The target is a DUF1902 domain-containing protein from Sphingomonadaceae.

Target sequence: MAEWTVRADYDPDSKSWYVFDSDVPGLSTGADSLEELEAKLPGMIVELLALNEHLFDDNSRINGPHSFRLVAHHEAFRAIAA

Starting nanobody, numbered sequentially from its first residue: QVQLVESGGGLVQAGGSLRLSCAASGRTFSVGMFGWFRQAQGKEREFVATIYALNGRTYYTNSVKGRFTISRDDATNTVYLQMNSLKPEDTAIYYCAAIDLDSDSGGLTEKAYDYWGQGTQVTVSS

Modelled complex:
Amino acid sequence: MAEWTVRADYDPDSKSWYVFDSDVPGLSTGADSLEELEAKLPGMIVELLALNEHLFDDNSRINGPHSFRLVAHHEAFRAIAA
Amino acid sequence: QVQLVESGGGLVQAGGSLRLSCAASGRTFSVGMFGWFRQAQGKEREFVATIYALNGRTYYTNSVKGRFTISRDDATNTVYLQMNSLKPEDTAIYYCAAIDLDSDSGGLTEKAYDYWGQGTQVTVSS
Repeated sequence: MAEWTVRADYDPDSKSWYVFDSDVPGLSTGADSLEELEAKLPGMIVELLALNEHLFDDNSRINGPHSFRLVAHHEAFRAIAA
Repeated sequence: QVQLVESGGGLVQAGGSLRLSCAASGRTFSVGMFGWFRQAQGKEREFVATIYALNGRTYYTNSVKGRFTISRDDATNTVYLQMNSLKPEDTAIYYCAAIDLDSDSGGLTEKAYDYWGQGTQVTVSS
């Protein structure tokens, strides 16, 4: 089973999550929530792997069953009122 | 809005090297990926290389792997394509392109890219 990693970060200007790194070649996407992002990823991953299969030396990774891991970065800094 | 301006094209002998530059201006902080494409006379524009703006992971088309290197200088908002061991088959107009962070796209196809430069000619003589 091929496992793909998708790393997302939050953009406070757009108030949305975006992909800043992935081993799925060329993956670029975003969503207003992590739940929404997670829901759209399976279809995008399958489509991009099919479009870019010529970039893989061994097709066994792209032809088998797939899974993905969504890794989200989140930091919150808040002042505590005295 | 992002503006892209390529430079560094020219005539070079086979086996030689050339470095293309792409100066980015405008809302460059909103860019998720930069890429290079090329179009030979009579052919469709094809993917050459792409780089994630934030972490620098790169992808290359197979015909340029090991010979071309895409890189980015954050301080100058400039993207480079170092082309080594050039072949006559590399002769083309080379285009710089960029994708916004929030685009739903794959950075290996030209339809994915929101912004394009004017192109710079690279000619490799045998």

Every structure and every effect described here was computed, with rankings drawn from modelled interfaces and not from any experiment.

The first variant makes three edits to the starting nanobody, the first parent: Y to D at position 59, I to V at position 99 and S to D at position 103. It ranks worse, so the parent stays. In the parent, Y59 in CDR2 hydrogen-bonds through its side chain to the backbone of the target's S22 and packs against P25. I99 and S103, both in CDR3, make only light contact around the target's S28. None of the three new side chains is placed reliably in the model. D59 would bring negative charge close to the target's D23, which may hurt, but the edits came together and the blame can't be assigned.

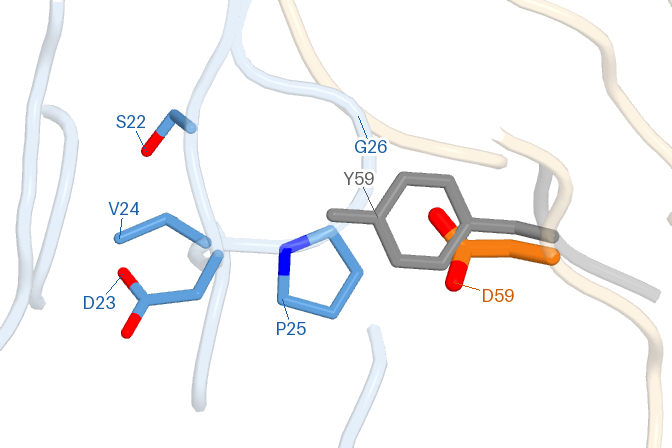
Y59D, with the old side chain in gray, the new one in orange and the target's S22, D23, V24, P25 and G26 in blue. Throughout, dashed lines are the polar contacts of just the one model drawn; only those that persist from model to model count as bonds in the text.

The next variant has one edit, Y to H at position 52, and is a poorer predicted binder than the parent, which is kept. Y52 sits in CDR2, where its ring lies against F20 and D21 on a target strand and its side chain hydrogen-bonds to the backbone of L27 in a loop. The model gives H52 no dependable position, so none of those contacts can be counted on. Histidine is smaller and more polar than tyrosine, which probably makes it a weaker partner for F20.

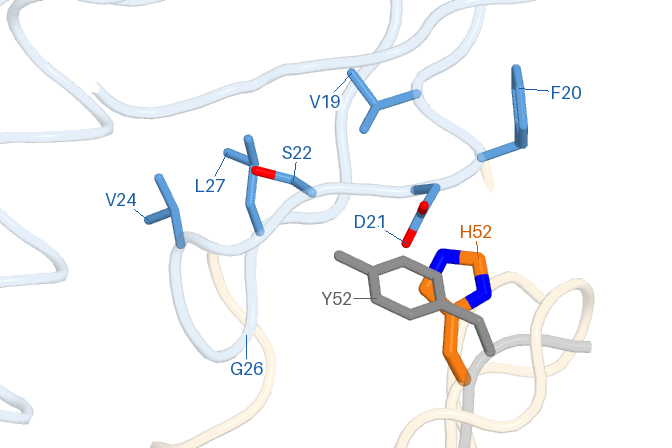
Y52H beside the target's V19, F20, D21, S22, V24, G26 and L27.

Now L to K at position 101, in CDR3. This variant is predicted to bind far more tightly, and it becomes the new parent. L101 rests on the target's Y18. K101 keeps that contact and also reaches D11, on a strand of the target. The likely gain is charge: lysine is positive and D11 negative, while lysine's long carbon chain can still lie along Y18. Elsewhere in the model, the binder's F29 now meets the target's D13, and N55 meets F20.

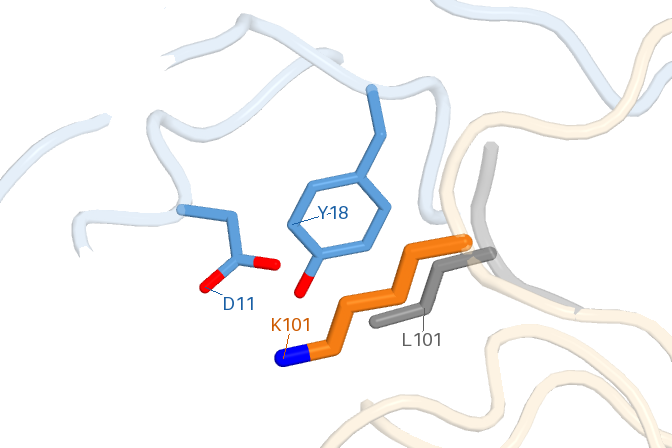
L101K next to the target's D11 and Y18.

With K101 in place, Y to H at position 52 is tried again. The variant ranks far worse, and the parent is unchanged. Y52 still has its contacts with F20 and D21 and its hydrogen bond to the backbone of L27, and H52 again has no reliable position. The same loss of aromatic surface would account for the direction of the result. The contacts don't show why the drop is larger this time.

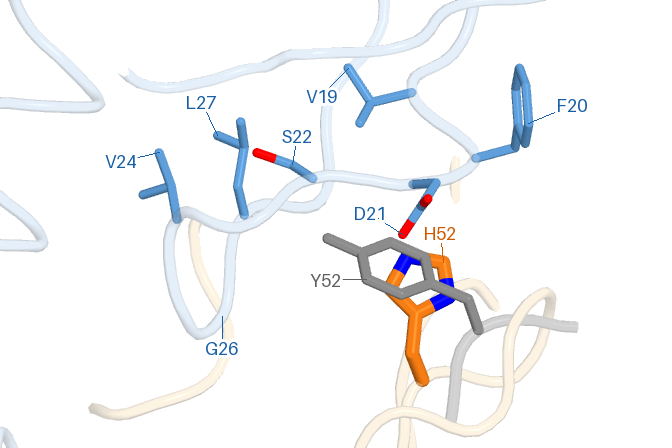
Y52H in the parent carrying K101, with the target's V19, F20, D21, S22, V24, G26 and L27.

At position 54, in CDR2, the edit is L to F. The outcome is a poorer predicted binder, and L54 stays. L54 packs against the target's F20, whereas F54 only grazes Y18. Three neighboring contacts also disappear: F29 with D13, N55 with F20 and K101 with D11. Phenylalanine is bulkier and more rigid than leucine, so it may simply fit less well here.

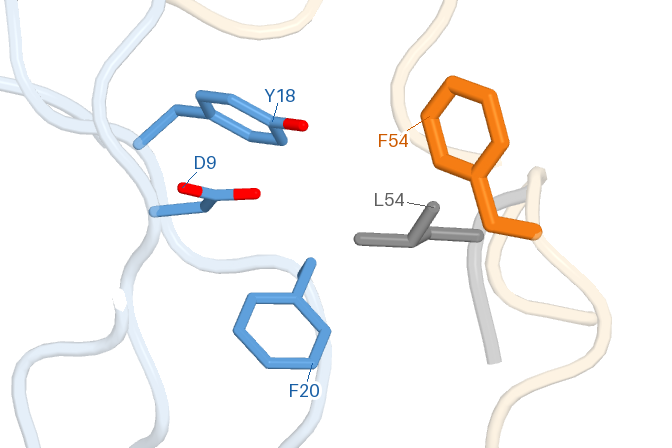
L54F near the target's D9, Y18 and F20.

Three CDR3 edits come next: K to S at position 101, D to N at position 102 and D to S at position 104. Together they make a variant that is predicted to bind much more weakly, and it is dropped. K101 touches D11 and Y18. D104 forms a salt bridge with K40, on a target helix, and a hydrogen bond with T29. D102 makes only slight contact with S14, S16 and G30. No replacement is placed with confidence. Serine carries no charge, so losing the attractions to D11 and K40 is a plausible cause, though the variant can't divide the loss among the edits.

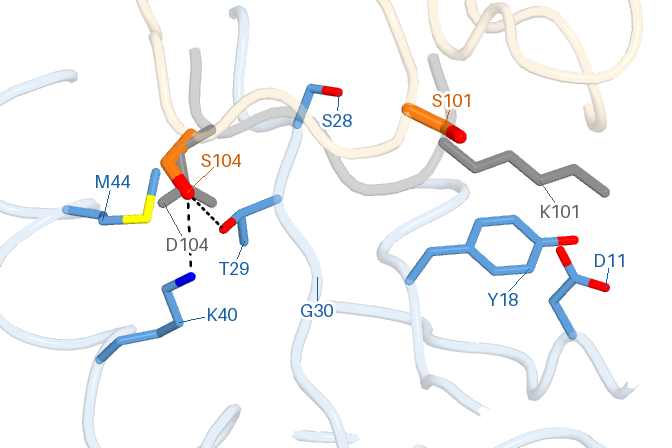
K101S and D104S with the target's D11, Y18, S28, T29, G30, K40 and M44.

Another triple follows: Y to M at position 52, Y to W at position 59 and S to A at position 103. It ranks worse than the parent, which remains. M52 keeps the packing against F20 and D21 but loses the hydrogen bond to the backbone of L27. W59 still covers P25 but no longer hydrogen-bonds to the backbone of S22. At position 103, the binder's backbone hydrogen bond to S28 is gone. New contacts appear elsewhere, including M33 with S28 and D104 with M44. The shared theme is lost hydrogen bonding, which may outweigh the added packing, but no single edit can be held responsible.

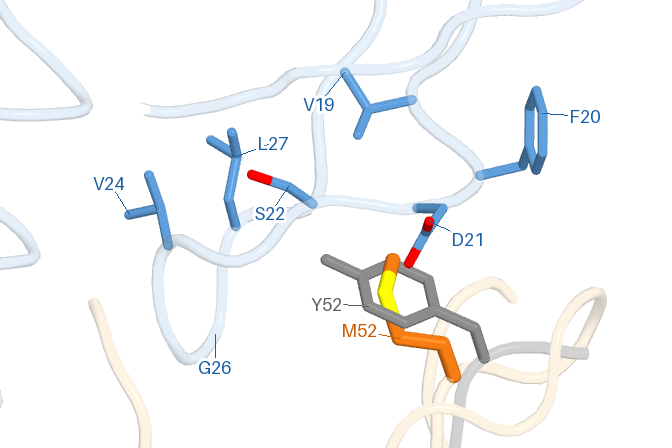
Y52M with the target's V19, F20, D21, S22, V24, G26 and L27.

In CDR1, F to S at position 29 leaves the predicted binding about the same, and the parent keeps F29. Its ring packs against D13, in a target loop, while S29 makes no lasting contact with the target. A greasy ring probably gains little from a charged aspartate, so giving up the contact would cost little.

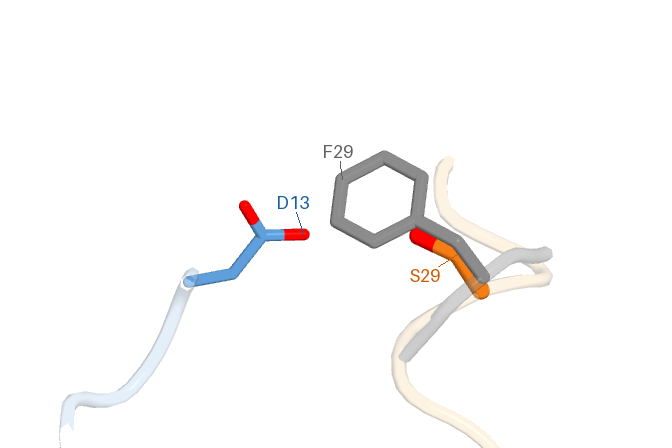
F29S near the target's D13.

Position 54 returns with L to R. This variant is a better predicted binder, and R54 joins K101 in the new parent. L54 had only its contact with F20. R54 keeps that and adds both packing and a salt bridge with D9, on the neighboring strand. The attraction between positive arginine and negative D9 is the likely source of the gain, even though N55 loses its contact with F20.

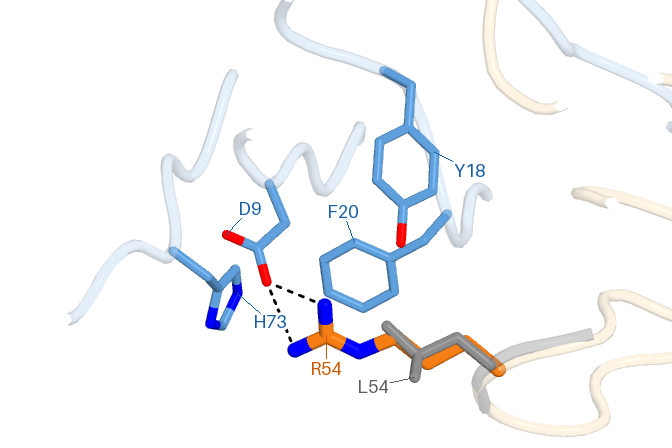
L54R with the target's D9, Y18, F20 and H73.

The next variant combines Y to F at position 59, I to M at position 99 and S to E at position 105. It ranks level with the parent, so nothing is carried forward. F59 lacks tyrosine's hydroxyl and loses the hydrogen bonds to the backbone of S22 and D23, yet it packs against D23, V24 and P25. M99 gains firmer contact with S28. E105 loses the backbone-to-backbone hydrogen bond that S105 shares with S28, and M33 parts from G26. The gains and losses may roughly cancel, but a combined variant can't prove that.

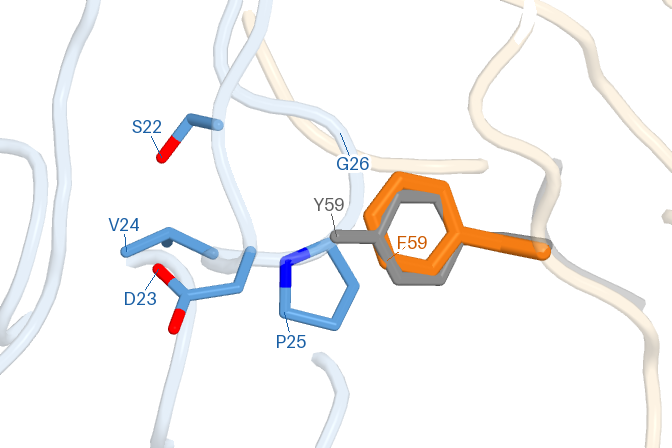
Y59F beside the target's S22, D23, V24, P25 and G26.

R to G at position 54 gives a variant that is predicted to bind far more weakly, so R54 stays. Glycine has no side chain, and the contacts with D9 and F20 vanish, salt bridge included. K101 forms a salt bridge with D11 and L108 reaches L55, but these additions evidently don't make up the difference in the prediction. The result fits the idea that R54's charge and reach both matter.

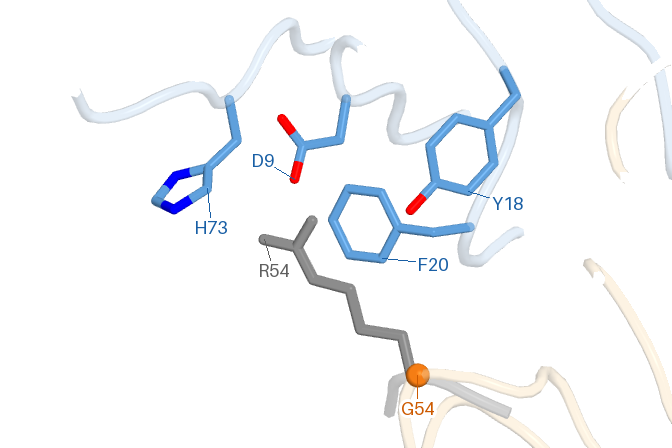
R54G with the target's D9, Y18, F20 and H73.

L to W at position 108, in CDR3, makes a poorer predicted binder, and the parent is retained. L108 packs against P25, G26 and N52. W108 keeps P25 and N52, adds L55 and hydrogen-bonds to the backbone of P25, giving up only G26. By contacts alone this looks like a fair trade, so they don't explain the result. Tryptophan's size may carry a cost that the contacts don't show.

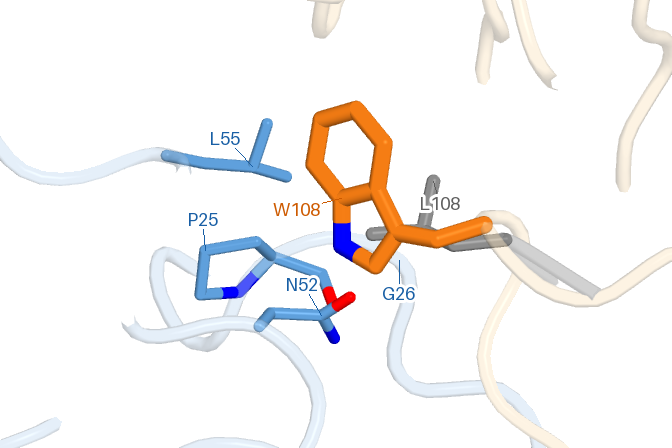
L108W with the target's P25, G26, N52 and L55.

Three edits are made at once: N to S at position 55, D to N at position 102 and L to F at position 108. The variant ranks about the same as the parent, which is kept. S55 holds on to N55's hydrogen bond and packing with D21. N102 gains hydrogen bonds with S14 and S16, and F108 keeps all of leucine's contacts while adding L55. Against this, G107 loses its backbone pairing with G26. Serine, like asparagine, is polar, which may be why D21 accepts either.

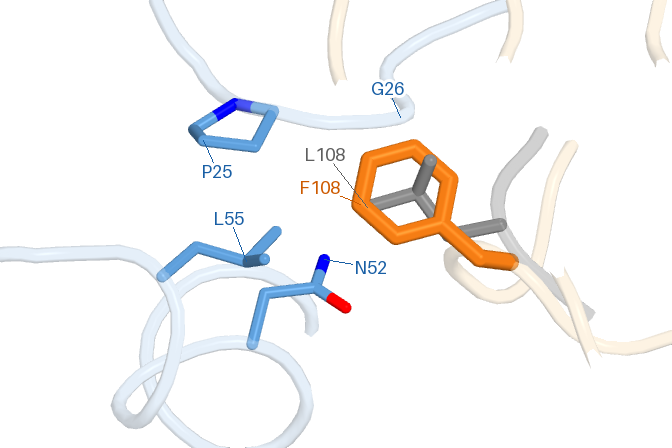
L108F near the target's P25, G26, N52 and L55.

S to I at position 105 ranks worse, and S105 remains. The parent's S105 pairs backbone to backbone with S28. I105 loses that bond and merely brushes S28 and M44, while S103 picks up a backbone hydrogen bond to T29. Isoleucine's bulk may get in the way of the close backbone pairing.

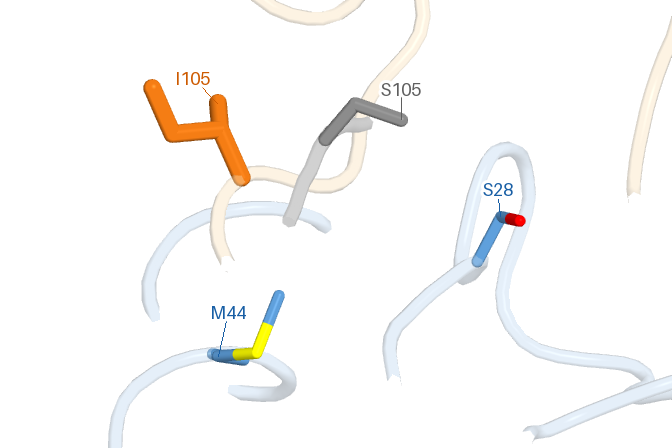
S105I with the target's S28 and M44.

R to D at position 57, in CDR2, is predicted to bind more weakly, so the parent stands. R57 forms a salt bridge with D21, hydrogen-bonds to the backbone of S22 and packs against S22 and D23. D57 reverses the charge and sits close to D21, where two negative groups should repel each other.

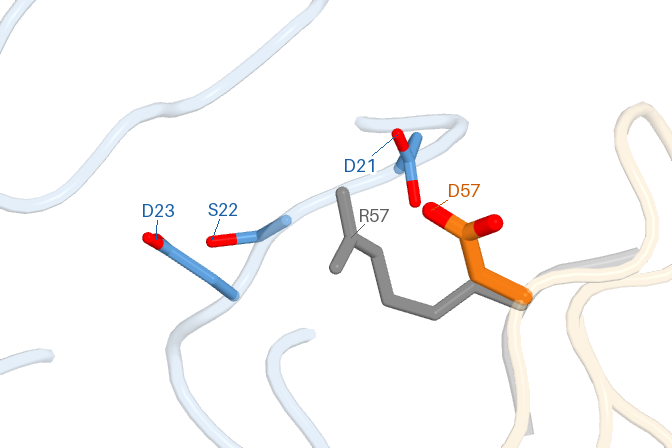
R57D beside the target's D21, S22 and D23.

The next CDR3 variant carries D to N at position 102, S to A at position 103 and S to G at position 105. It is a better predicted binder, and all three edits pass into the new parent. N102 still makes only light contact, around S14, S16 and G30. A103 forms a backbone hydrogen bond to S28, and G105 keeps the backbone pairing with the same residue. K65 loses a hydrogen bond to the backbone of L55, and L108 trades G26 for L55. Glycine's small size may suit the tight pairing at 105, but the edits' separate contributions are unknown.

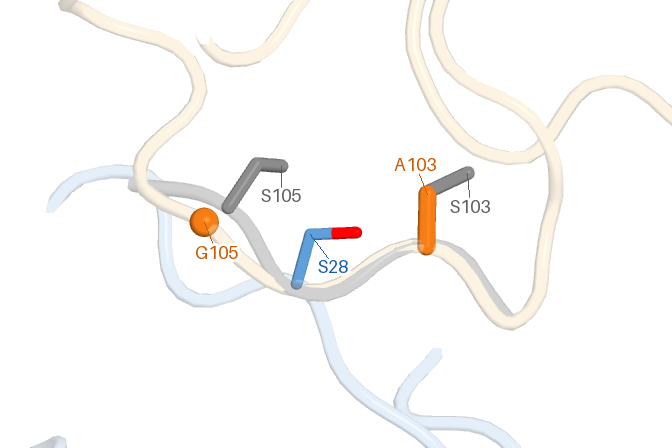
S103A and S105G next to the target's S28.

On this parent, M to Y at position 33, in CDR1, ranks far worse, and M33 is kept. M33 packs against G26. Y33 does so too, and adds contact with S28 and a hydrogen bond to the backbone of G26. The trouble seems to lie next door: Y52 loses D21 and its hydrogen bond to the backbone of L27, shifting toward V19. Tyrosine's larger ring may push Y52 out of place.

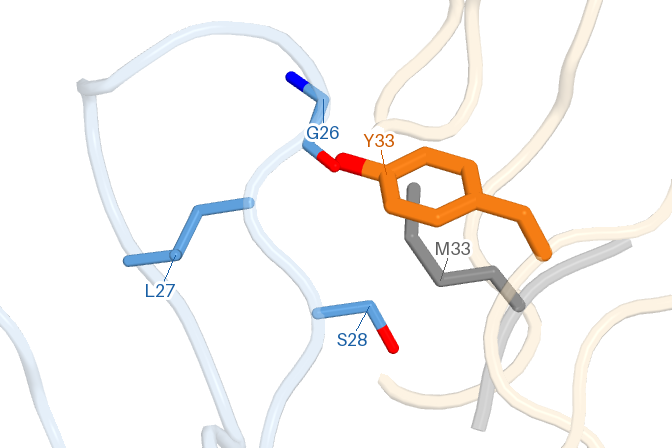
M33Y with the target's G26, L27 and S28.

The best design overall is therefore the parent just tested, with R54, K101, N102, A103 and G105. It is predicted to bind far more tightly than the starting nanobody.

Final sequence: QVQLVESGGGLVQAGGSLRLSCAASGRTFSVGMFGWFRQAQGKEREFVATIYARNGRTYYTNSVKGRFTISRDDATNTVYLQMNSLKPEDTAIYYCAAIDKNADGGGLTEKAYDYWGQGTQVTVSS

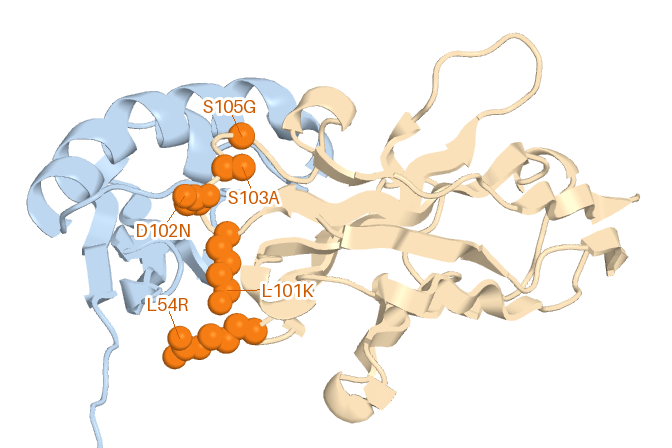
The whole final complex, with the target in pale blue, the binder in pale orange and the side chains that differ from the start as orange spheres.

What the predictions favor on this target is positive charge facing its acidic strands. Position 54 wants arginine for D9 and F20: leucine, phenylalanine and glycine all rank lower. Position 101 wants lysine for D11 and Y18, and position 57 wants arginine for D21, where aspartate is to be avoided. D104, facing K40, is worth keeping, though it was removed only alongside K101.

Position 52 favors tyrosine, which offers both a ring for F20 and a hydrogen bond to the loop. Histidine fails there twice, and methionine appears only in a poorer combination. Position 59 seems to suit tyrosine, with phenylalanine tolerated in company. Position 33 favors methionine over tyrosine, and 108 favors leucine over tryptophan, with phenylalanine tolerated in a combination.

Near S28, a small residue at 105 looks safest. Isoleucine ranks worse, while glutamate was neutral only in a combination. The evidence at 102 and 103 is mixed, since asparagine and alanine each appear in both better and poorer combinations. Position 55 can probably be asparagine or serine, and 29 seems free to change. Above all, avoid putting negative charge near D21, or bulk where the loop needs close backbone contact.